# Designing a nanobody against a sterol carrier protein

The target is a putative sterol carrier protein from Yoonia.

Target sequence: MVDLLQRGVDHAPLAGSLKFDSGDDGVIILEDQTVSTVDRDTDCTIKITAPNMAKLIKGKLNPMTGVMTGKLKVSGDARIALKLGELLKS

Starting nanobody, numbered sequentially rather than by an antibody scheme: QVQLVESGGGLVQAGGSLTLSCVASGRTFSIQAMGWFRQAPGKEREFVAAIFLVNGTTNYADSVKGRFTISRDDAKNTVYLQMNSLKPEETAVYYCAAMRELTPPGDPGNYDYWGQGTQVTVSS

The predicted pose of the binder on its target:
């Protein structure tokens, strides 16, 4: 999980900061080319389970479909979440 | 704080059309989606339509698809509900609502801000 995200941001830094919040399974935070598991406030938060996060990162879950079916919730600057989706497709 | 003010309600004959407006003010940058709900006397509040502000994606209740259109004017912080081919059973108070998180738009519990409502009466 973290390794896939690190390779993604190494090629195309994320503008702004984004948190994947999996509750008891912890957090993954992306900013620029950094991937961290230490919780903090970010510009965008995606609340998602670890299995659904794996699908999202592998391109097997469309972000808007995830919102519509309740598989993820987005708060803060949602444009950052859209940009991440573009990065992961490459 | 976000305030929502509806307008455009009134009396219309069955088969007629009406446009509702909802103006958002305050900290509108925090809103992810806006939508419309309606409540007839003695009934539960029901979803009508919503629009996601990040990309303009729209969602409609099955009962209104093809007859109602939700749209927005970002410069005016306004969303519109165009209602065509109105039926007497669509008589209700129509509420504008807004959410801070992108979540399923059909659940009223997902909405953080609500307007005061505007009455729509469709005569037979």
């Amino acid at each position: 999980m973290v390794d896939l995200l690190q390779r993604g941001v190494d090629h195309a830094p994320l503008a702004g900061s984004l948190k994947f919040d999996s509750g008891d399974d912890g957090v993954i935070i992306l900013e620029d080319q950094t991937v961290s598991t230490v919780d903090r406030d970010t510009d965008c938060t995606i609340k998602i389970t670890a299995p659904n996060m794996a699908k999202l990162i592998k391109g097997k879950l469309n972000p808007m479909t995830g919102v519509m079916t309740g598989k993820l919730k987005v708060s803060g600057d949602a444009r950052i979440a859209l940009k991440l989706g573009e990065l992961l497709k490459s | 704080q976000v305030q929502l003010v509806e307008s455009g309600g009134g009396l219309v004959q069955a088969g007629g059309s009406l446009t509702l407006s909802c103006v958002a003010s305050g900290r509108t940058f925090s809103i992810q989606a806006m939508g419309w709900f309606r409540q007839a006397p003695g009934k539960e509040r029901e979803f009508v339509a919503a629009i996601f502000l990040v990309n303009g994606t729209t969602n409609y209740a099955d009962s209104v698809k093809g007859r109602f259109t939700i749209s927005r004017d970002d410069a005016k912080n306004t969303v519109y509900l165009q209602m065509n081919s109105l039926k007497p059973e669509e008589t209700a108070v129509y509420y504008c609502a807004a959410m801070r998180e992108l979540t399923p738009p059909g659940d009223p519990g997902n909405y953080d801000y609500w307007g005061q409502g505007t009455q729509v009466t469709v005569s037979s």

All structures and binding outcomes here are computed predictions, untested by experiment.

## CDR2 and the target's helices

With V54T in CDR2 and P105I in CDR3, does the binder attach better than the starting design, the initial baseline? No, it is predicted to attach far less well, so neither mutation is kept. Binder Val54 rests against target Ala78, Arg79 and Leu82, and binder Pro105 against target Met68. With both replaced, the nanobody has no reliable placement, and this design alone cannot say which mutation is responsible.

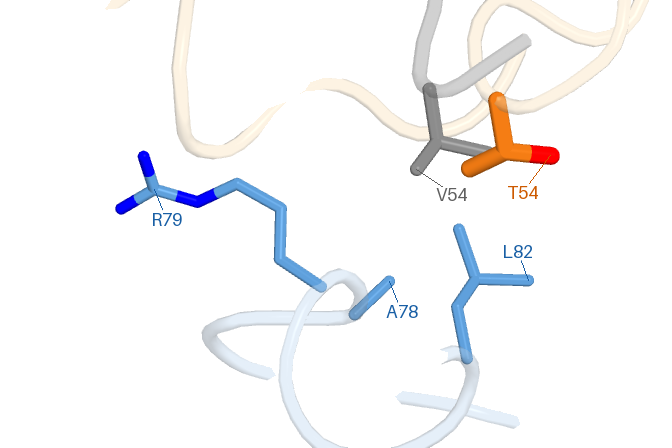
V54T beside target Ala78, Arg79 and Leu82, with the old side chain gray, the new one orange and target residues blue. These views use one predicted model apiece and draw its polar contacts as dashes; the text goes by what most predictions agree on, which may be fewer bonds.

Would V54T alone improve, impair or maintain binding? It likely impairs it severely, again leaving no dependable complex. Threonine has nearly the shape of valine but swaps a methyl for a hydroxyl. Burying that polar group against target Ala78 and Leu82 is probably costly, and the loss needs no help from P105I.

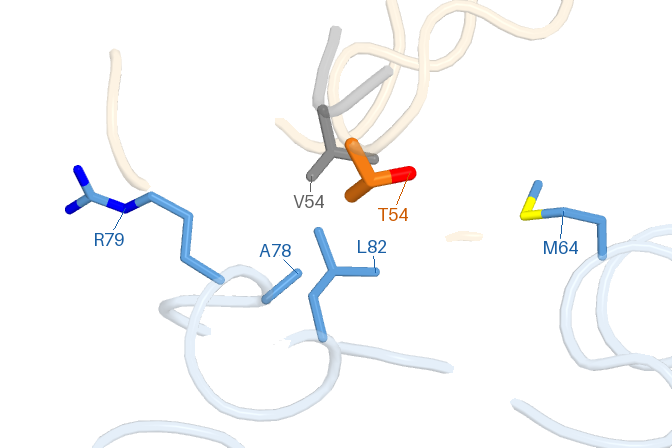
V54T among target Met64, Ala78, Arg79 and Leu82.

Do F52W and P105I improve binding? No, they make predicted binding much worse. Binder Phe52, in CDR2, covers a hydrophobic helical patch of target Met64, Val67 and Met68, and the mutant finds no convincing fit. Tryptophan may be too bulky there, although losing the rigid proline in CDR3 could also matter.

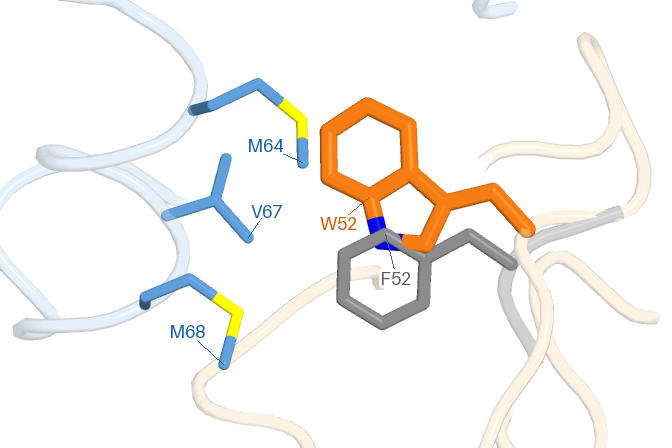
F52W facing target Met64, Val67 and Met68.

## CDR1 and the loop at target Gly76

Do Q32L, F52H and L102T make this a weaker binder? Yes, far weaker in the prediction, with no settled position on the target. Leucine cannot reproduce the side-chain hydrogen bond from binder Gln32 to the backbone of target Gly76. Histidine brings polarity to the methionine patch, and threonine offers less hydrocarbon where binder Leu102 meets target Val67 and Val74. Any of these could contribute.

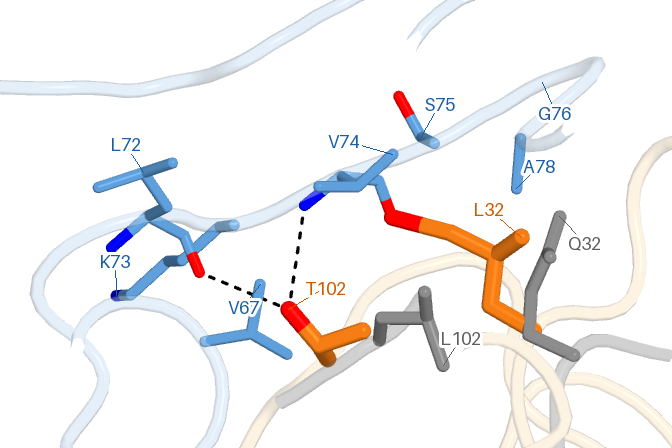
L102T and Q32L with target Val67, Leu72, Lys73, Val74, Ser75, Gly76 and Ala78.

How does Q32N compare with the baseline in affinity? It is predicted to outperform it by a wide margin and becomes the new baseline. Binder Asn32 keeps the hydrogen bond to the backbone of target Gly76, while binder Glu101 gains packing against target Lys73. Asparagine carries the same amide on a shorter arm, which may make the bond with less flexibility to give up and let CDR3 settle closer.

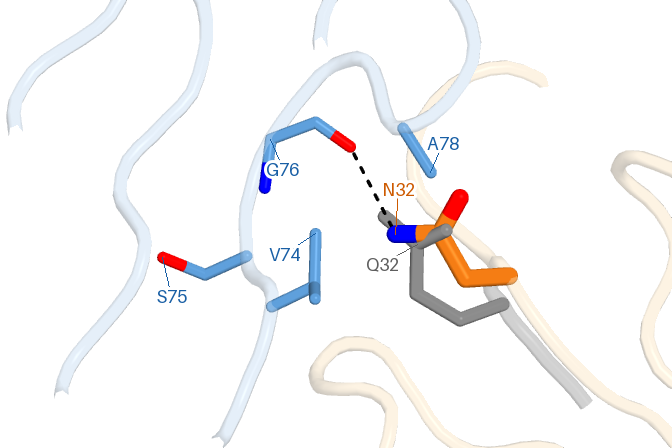
Q32N near target Val74, Ser75, Gly76 and Ala78.

## CDR2 and CDR3 across the helices and strands

True or false: would V54L, N55V and E101Q cost the binder some binding? True, the predicted loss is large, and no trustworthy complex emerges. Glutamine removes the charge behind binder Glu101's salt bridge to Lys47, on a target strand. Leucine reshapes the contact at binder position 54, and valine replaces Asn55, which only grazes target Met64 and Leu82. The lost charge is a plausible cause, but it is not isolated.

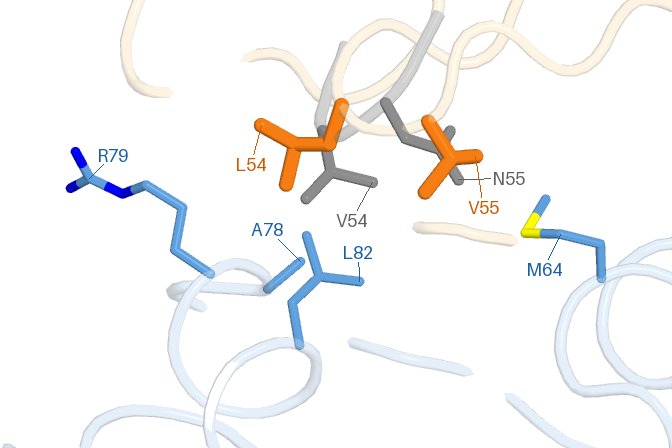
V54L and N55V beside target Met64, Ala78, Arg79 and Leu82.

After N55T and L102Y, does the binder attach better? No, it is expected to attach much less well, and its placement becomes uncertain. Binder Leu102 lies against target Val67 and Val74 and shares a backbone hydrogen bond with the latter. A large tyrosine ring might pry those backbones apart, though an effect of N55T cannot be excluded.

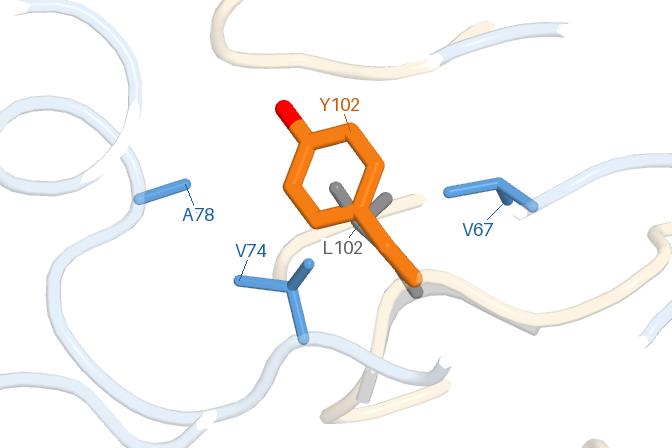
L102Y with target Val67, Val74 and Ala78.

Should N32G, F52W and V54A improve, impair or maintain binding? They likely impair it greatly. Glycine deletes the amide that reaches target Gly76, alanine withdraws hydrocarbon from target Ala78 and Leu82, and tryptophan enlarges the ring over target Met64 and Met68. Without a credible bound structure, gaps and crowding both remain possible explanations.

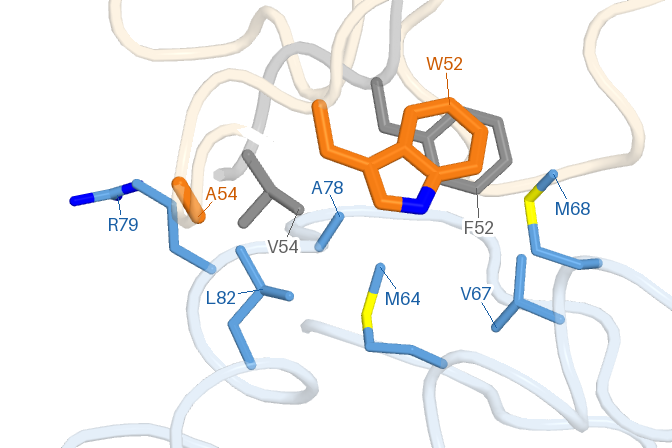
F52W and V54A against target Met64, Val67, Met68, Ala78, Arg79 and Leu82.

Do N32P, L102F and T103I improve binding? No, computed binding is far worse, with no clear docking position. Proline cannot supply the hydrogen bond to target Gly76 and may bend CDR1. The other mutations add bulk where CDR3 runs along target Lys73 and Val74, possibly disturbing the backbone pairing.

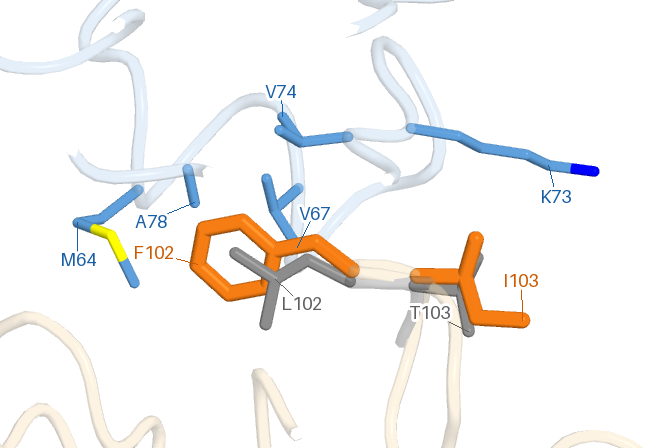
L102F and T103I with target Met64, Val67, Lys73, Val74 and Ala78.

Do N32F, T57P and E101M weaken the binder? Yes, the prediction is much weaker, and the complex is no longer well defined. The new side chains can make neither the hydrogen bond to target Gly76 nor the salt bridge to target Lys47. Binder Thr57 only brushes target Met64 and Met68, but proline there could also distort CDR2.

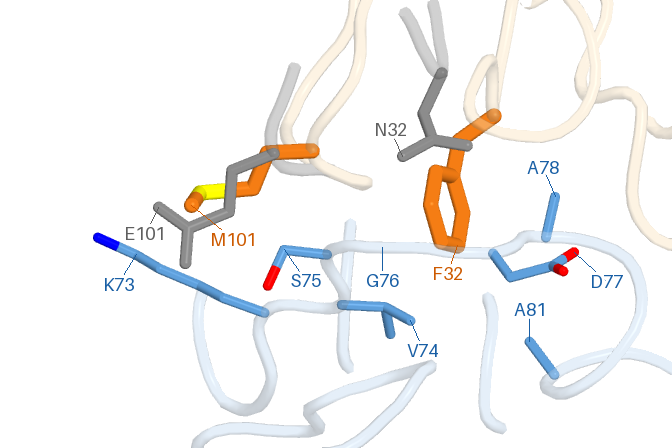
N32F and E101M beside target Lys73, Val74, Ser75, Gly76, Asp77, Ala78 and Ala81.

How does the design with N32D and P104R compare in affinity? It is predicted to fall short of the baseline. Binder Asp32 loses the bond to target Gly76, perhaps because aspartate lacks asparagine's hydrogen bond donor. Binder Arg104 trades proline's packing against target Met68 and Gly70 for Met68 and Thr69, and adds a backbone hydrogen bond with target Val67. Binder Asn55 also gains contact with target Leu82. These gains apparently fail to offset the losses.

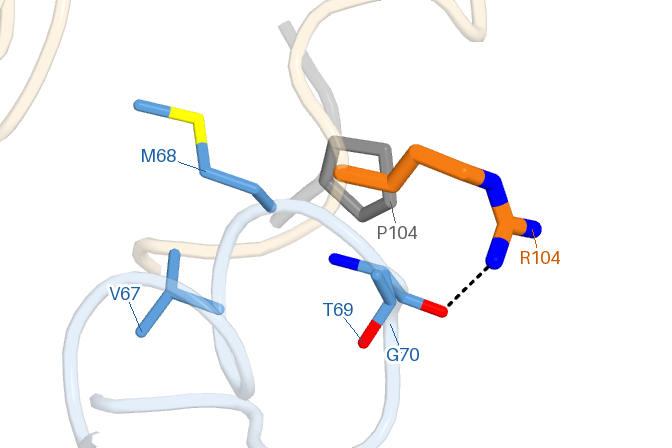
P104R next to target Val67, Met68, Thr69 and Gly70.

Is it true that F52N, V54A and E101Y would cost binding? It is: much of the predicted binding is lost, along with any reliable fit. Both CDR2 mutations strip hydrophobic surface from the contact with the target's helices, while tyrosine removes the charge opposite target Lys47. Their separate shares cannot be told apart.

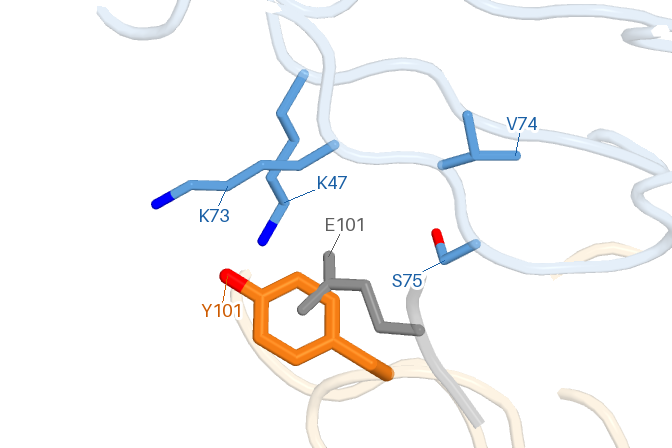
E101Y with target Lys47, Lys73, Val74 and Ser75.

## The hydrophobic surface around target Met64 and Leu82

With N32L and V54I, does the binder attach better than before? No, it is modelled as attaching far less well and cannot be placed with confidence. Leucine is close to asparagine in size but has no amide for target Gly76. Isoleucine adds a carbon to a stiff, branched side chain beside target Ala78 and Leu82, which may also fit poorly.

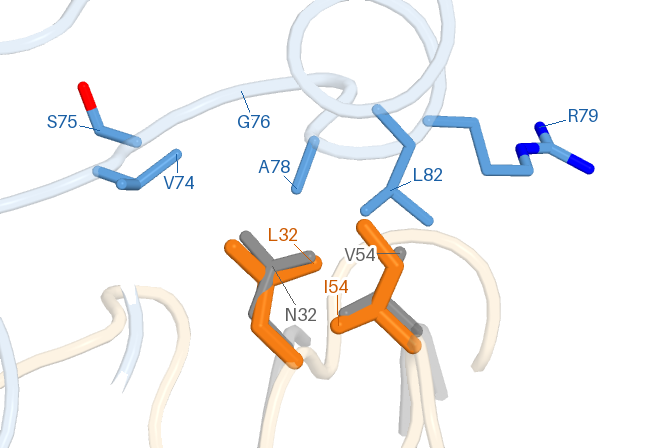
V54I and N32L near target Val74, Ser75, Gly76, Ala78, Arg79 and Leu82.

Would F52L improve, impair or maintain binding? It likely impairs it. Binder Phe52 spans target Met64, Val67 and Met68, whereas leucine holds on to Met68 alone. Since this is the only mutation, it suggests that hydrophobicity is not enough, and that the patch favors the reach and flat face of the phenyl ring.

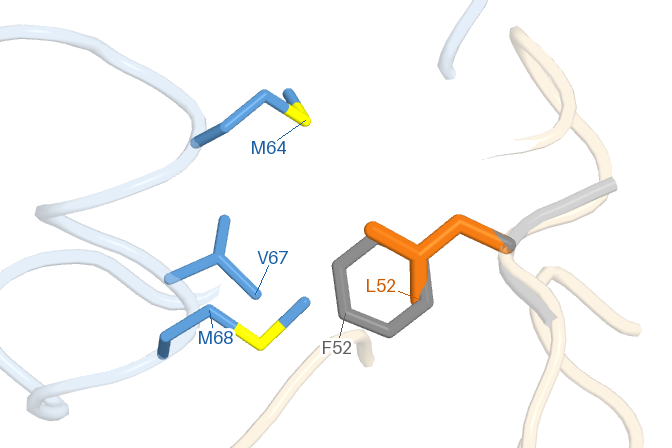
F52L facing target Met64, Val67 and Met68.

Do V54M and P104R improve binding? Yes, predicted binding improves, and both join Asn32 in the baseline. Binder Met54 keeps valine's contacts with target Ala78, Arg79 and Leu82 and extends to Met64, as a long, flexible side chain can. Binder Arg104 gives up target Met68, lies against Thr69 and Gly70, and makes a backbone hydrogen bond with Val67. Binder Asn55 again meets target Leu82. The wider hydrophobic contact is an appealing explanation, but neither mutation is tested alone.

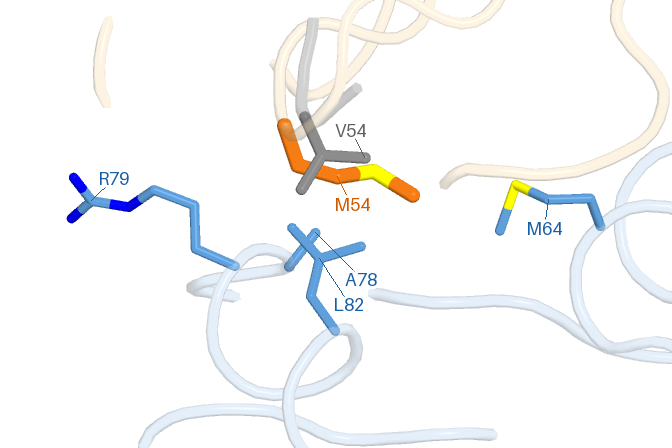
V54M among target Met64, Ala78, Arg79 and Leu82.

## CDR3 along target Lys73 to Ser75

Do E101H and L102S make the binder weaker? Yes, far weaker by prediction, with no dependable bound arrangement. Histidine cannot replace glutamate's negative charge between target Lys47 and Lys73. Serine could still offer its backbone to target Val74, but it lacks leucine's hydrophobic bulk against that residue and target Val67.

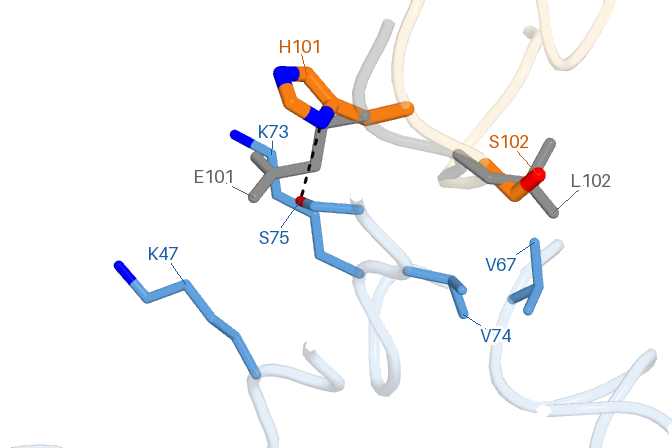
L102S and E101H with target Lys47, Val67, Lys73, Val74 and Ser75.

How does the design carrying M54F, R100Q and T103E compare with the baseline? Its predicted affinity falls far short. Yet binder Phe54 touches the same target residues as methionine, and binder Gln100, like arginine, only skims target Val74 and Ser75. Binder Glu103 keeps its contact with target Lys73 and adds a salt bridge, while binder Glu101 gains packing against target Lys47. The contacts do not explain this loss.

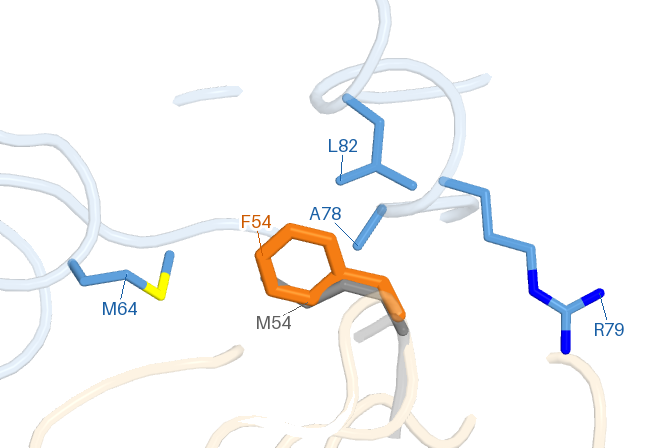
M54F beside target Met64, Ala78, Arg79 and Leu82.

True or false: would R100L cost some binding? False, predicted binding stays about the same, and the baseline keeps Arg100. Both side chains make only glancing contact with target Val74 and Ser75, which probably explains why exchanging a charge for a hydrophobic group matters so little.

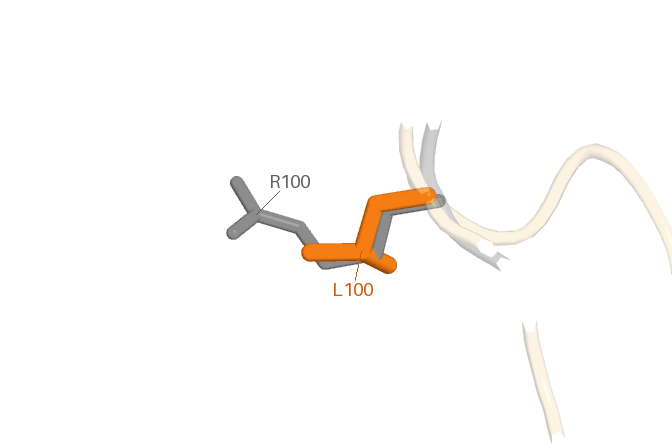
R100L, with no target residue close enough to be drawn.

After T103S, R104P and G106R, does the binder attach better? Yes, it is predicted to, and these mutations are kept. Binder Ser103 loosens threonine's contact with target Lys73. The restored Pro104 rests on target Met68 and Gly70, giving up Thr69 and the backbone bond with Val67. Binder Arg106, like the glycine before it, has no lasting target contact. Elsewhere, binder Thr57 gains target Met64, while binder Asn55 and Leu102 lose their packing against target Leu82 and Val67, respectively. These exchanges do not clearly explain the gain, though a change in CDR3 shape or stiffness might.

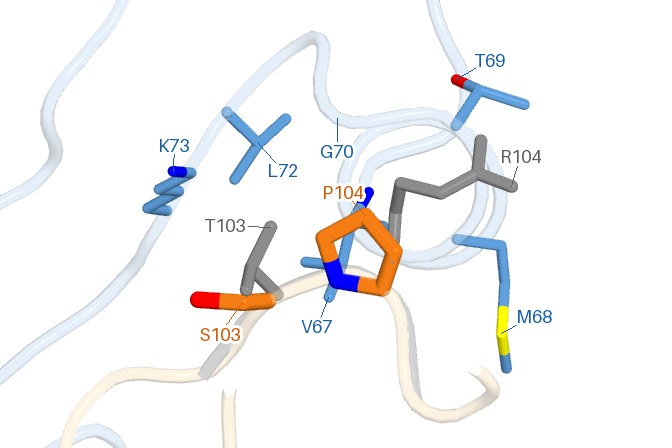
R104P and T103S with target Val67, Met68, Thr69, Gly70, Leu72 and Lys73.

## The whole interface

The best design carries Q32N, V54M, T103S and G106R. Its interface is modelled with confidence, and it is predicted to bind far better than the starting nanobody.

Final sequence: QVQLVESGGGLVQAGGSLTLSCVASGRTFSINAMGWFRQAPGKEREFVAAIFLMNGTTNYADSVKGRFTISRDDAKNTVYLQMNSLKPEETAVYYCAAMRELSPPRDPGNYDYWGQGTQVTVSS

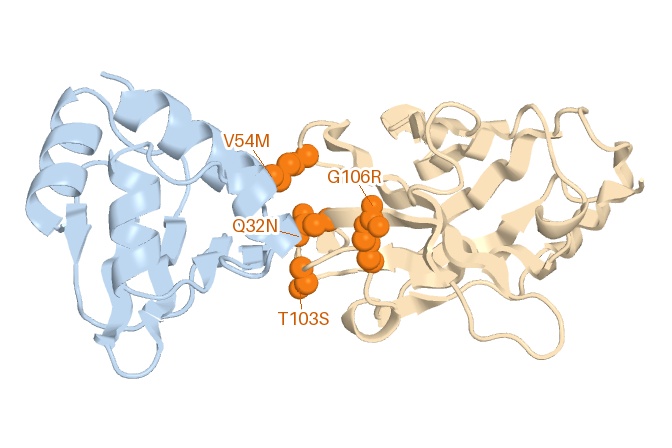
The final complex, with the target pale blue, the binder pale orange and side chains that differ from the start as orange spheres.

In CDR1, the predictions favor a short, neutral amide at binder position 32 for the backbone of target Gly76. Asparagine there is the only gain traced to a single mutation.

In CDR2, they favor hydrophobic coverage of the target's helices: binder Phe52 over target Met64, Val67 and Met68, and a flexible binder Met54 reaching target Met64, Ala78 and Leu82. Binder Thr57 and Asn59 add to the contact with the target's methionines.

In CDR3, they favor an acidic binder Glu101 opposite target Lys47, binder Leu102 paired with target Val74, and binder Pro104 and Pro105 against target Met68, although these positions are only ever mutated alongside others. Binder position 100 accepts arginine or leucine.

The clearest things to avoid are polar threonine at binder position 54 and the smaller leucine at 52. Every design that replaces Glu101 or Leu102, or removes the amide at 32, also fares worse in the predictions, and an extra hydrogen bond or salt bridge does not guarantee better predicted binding.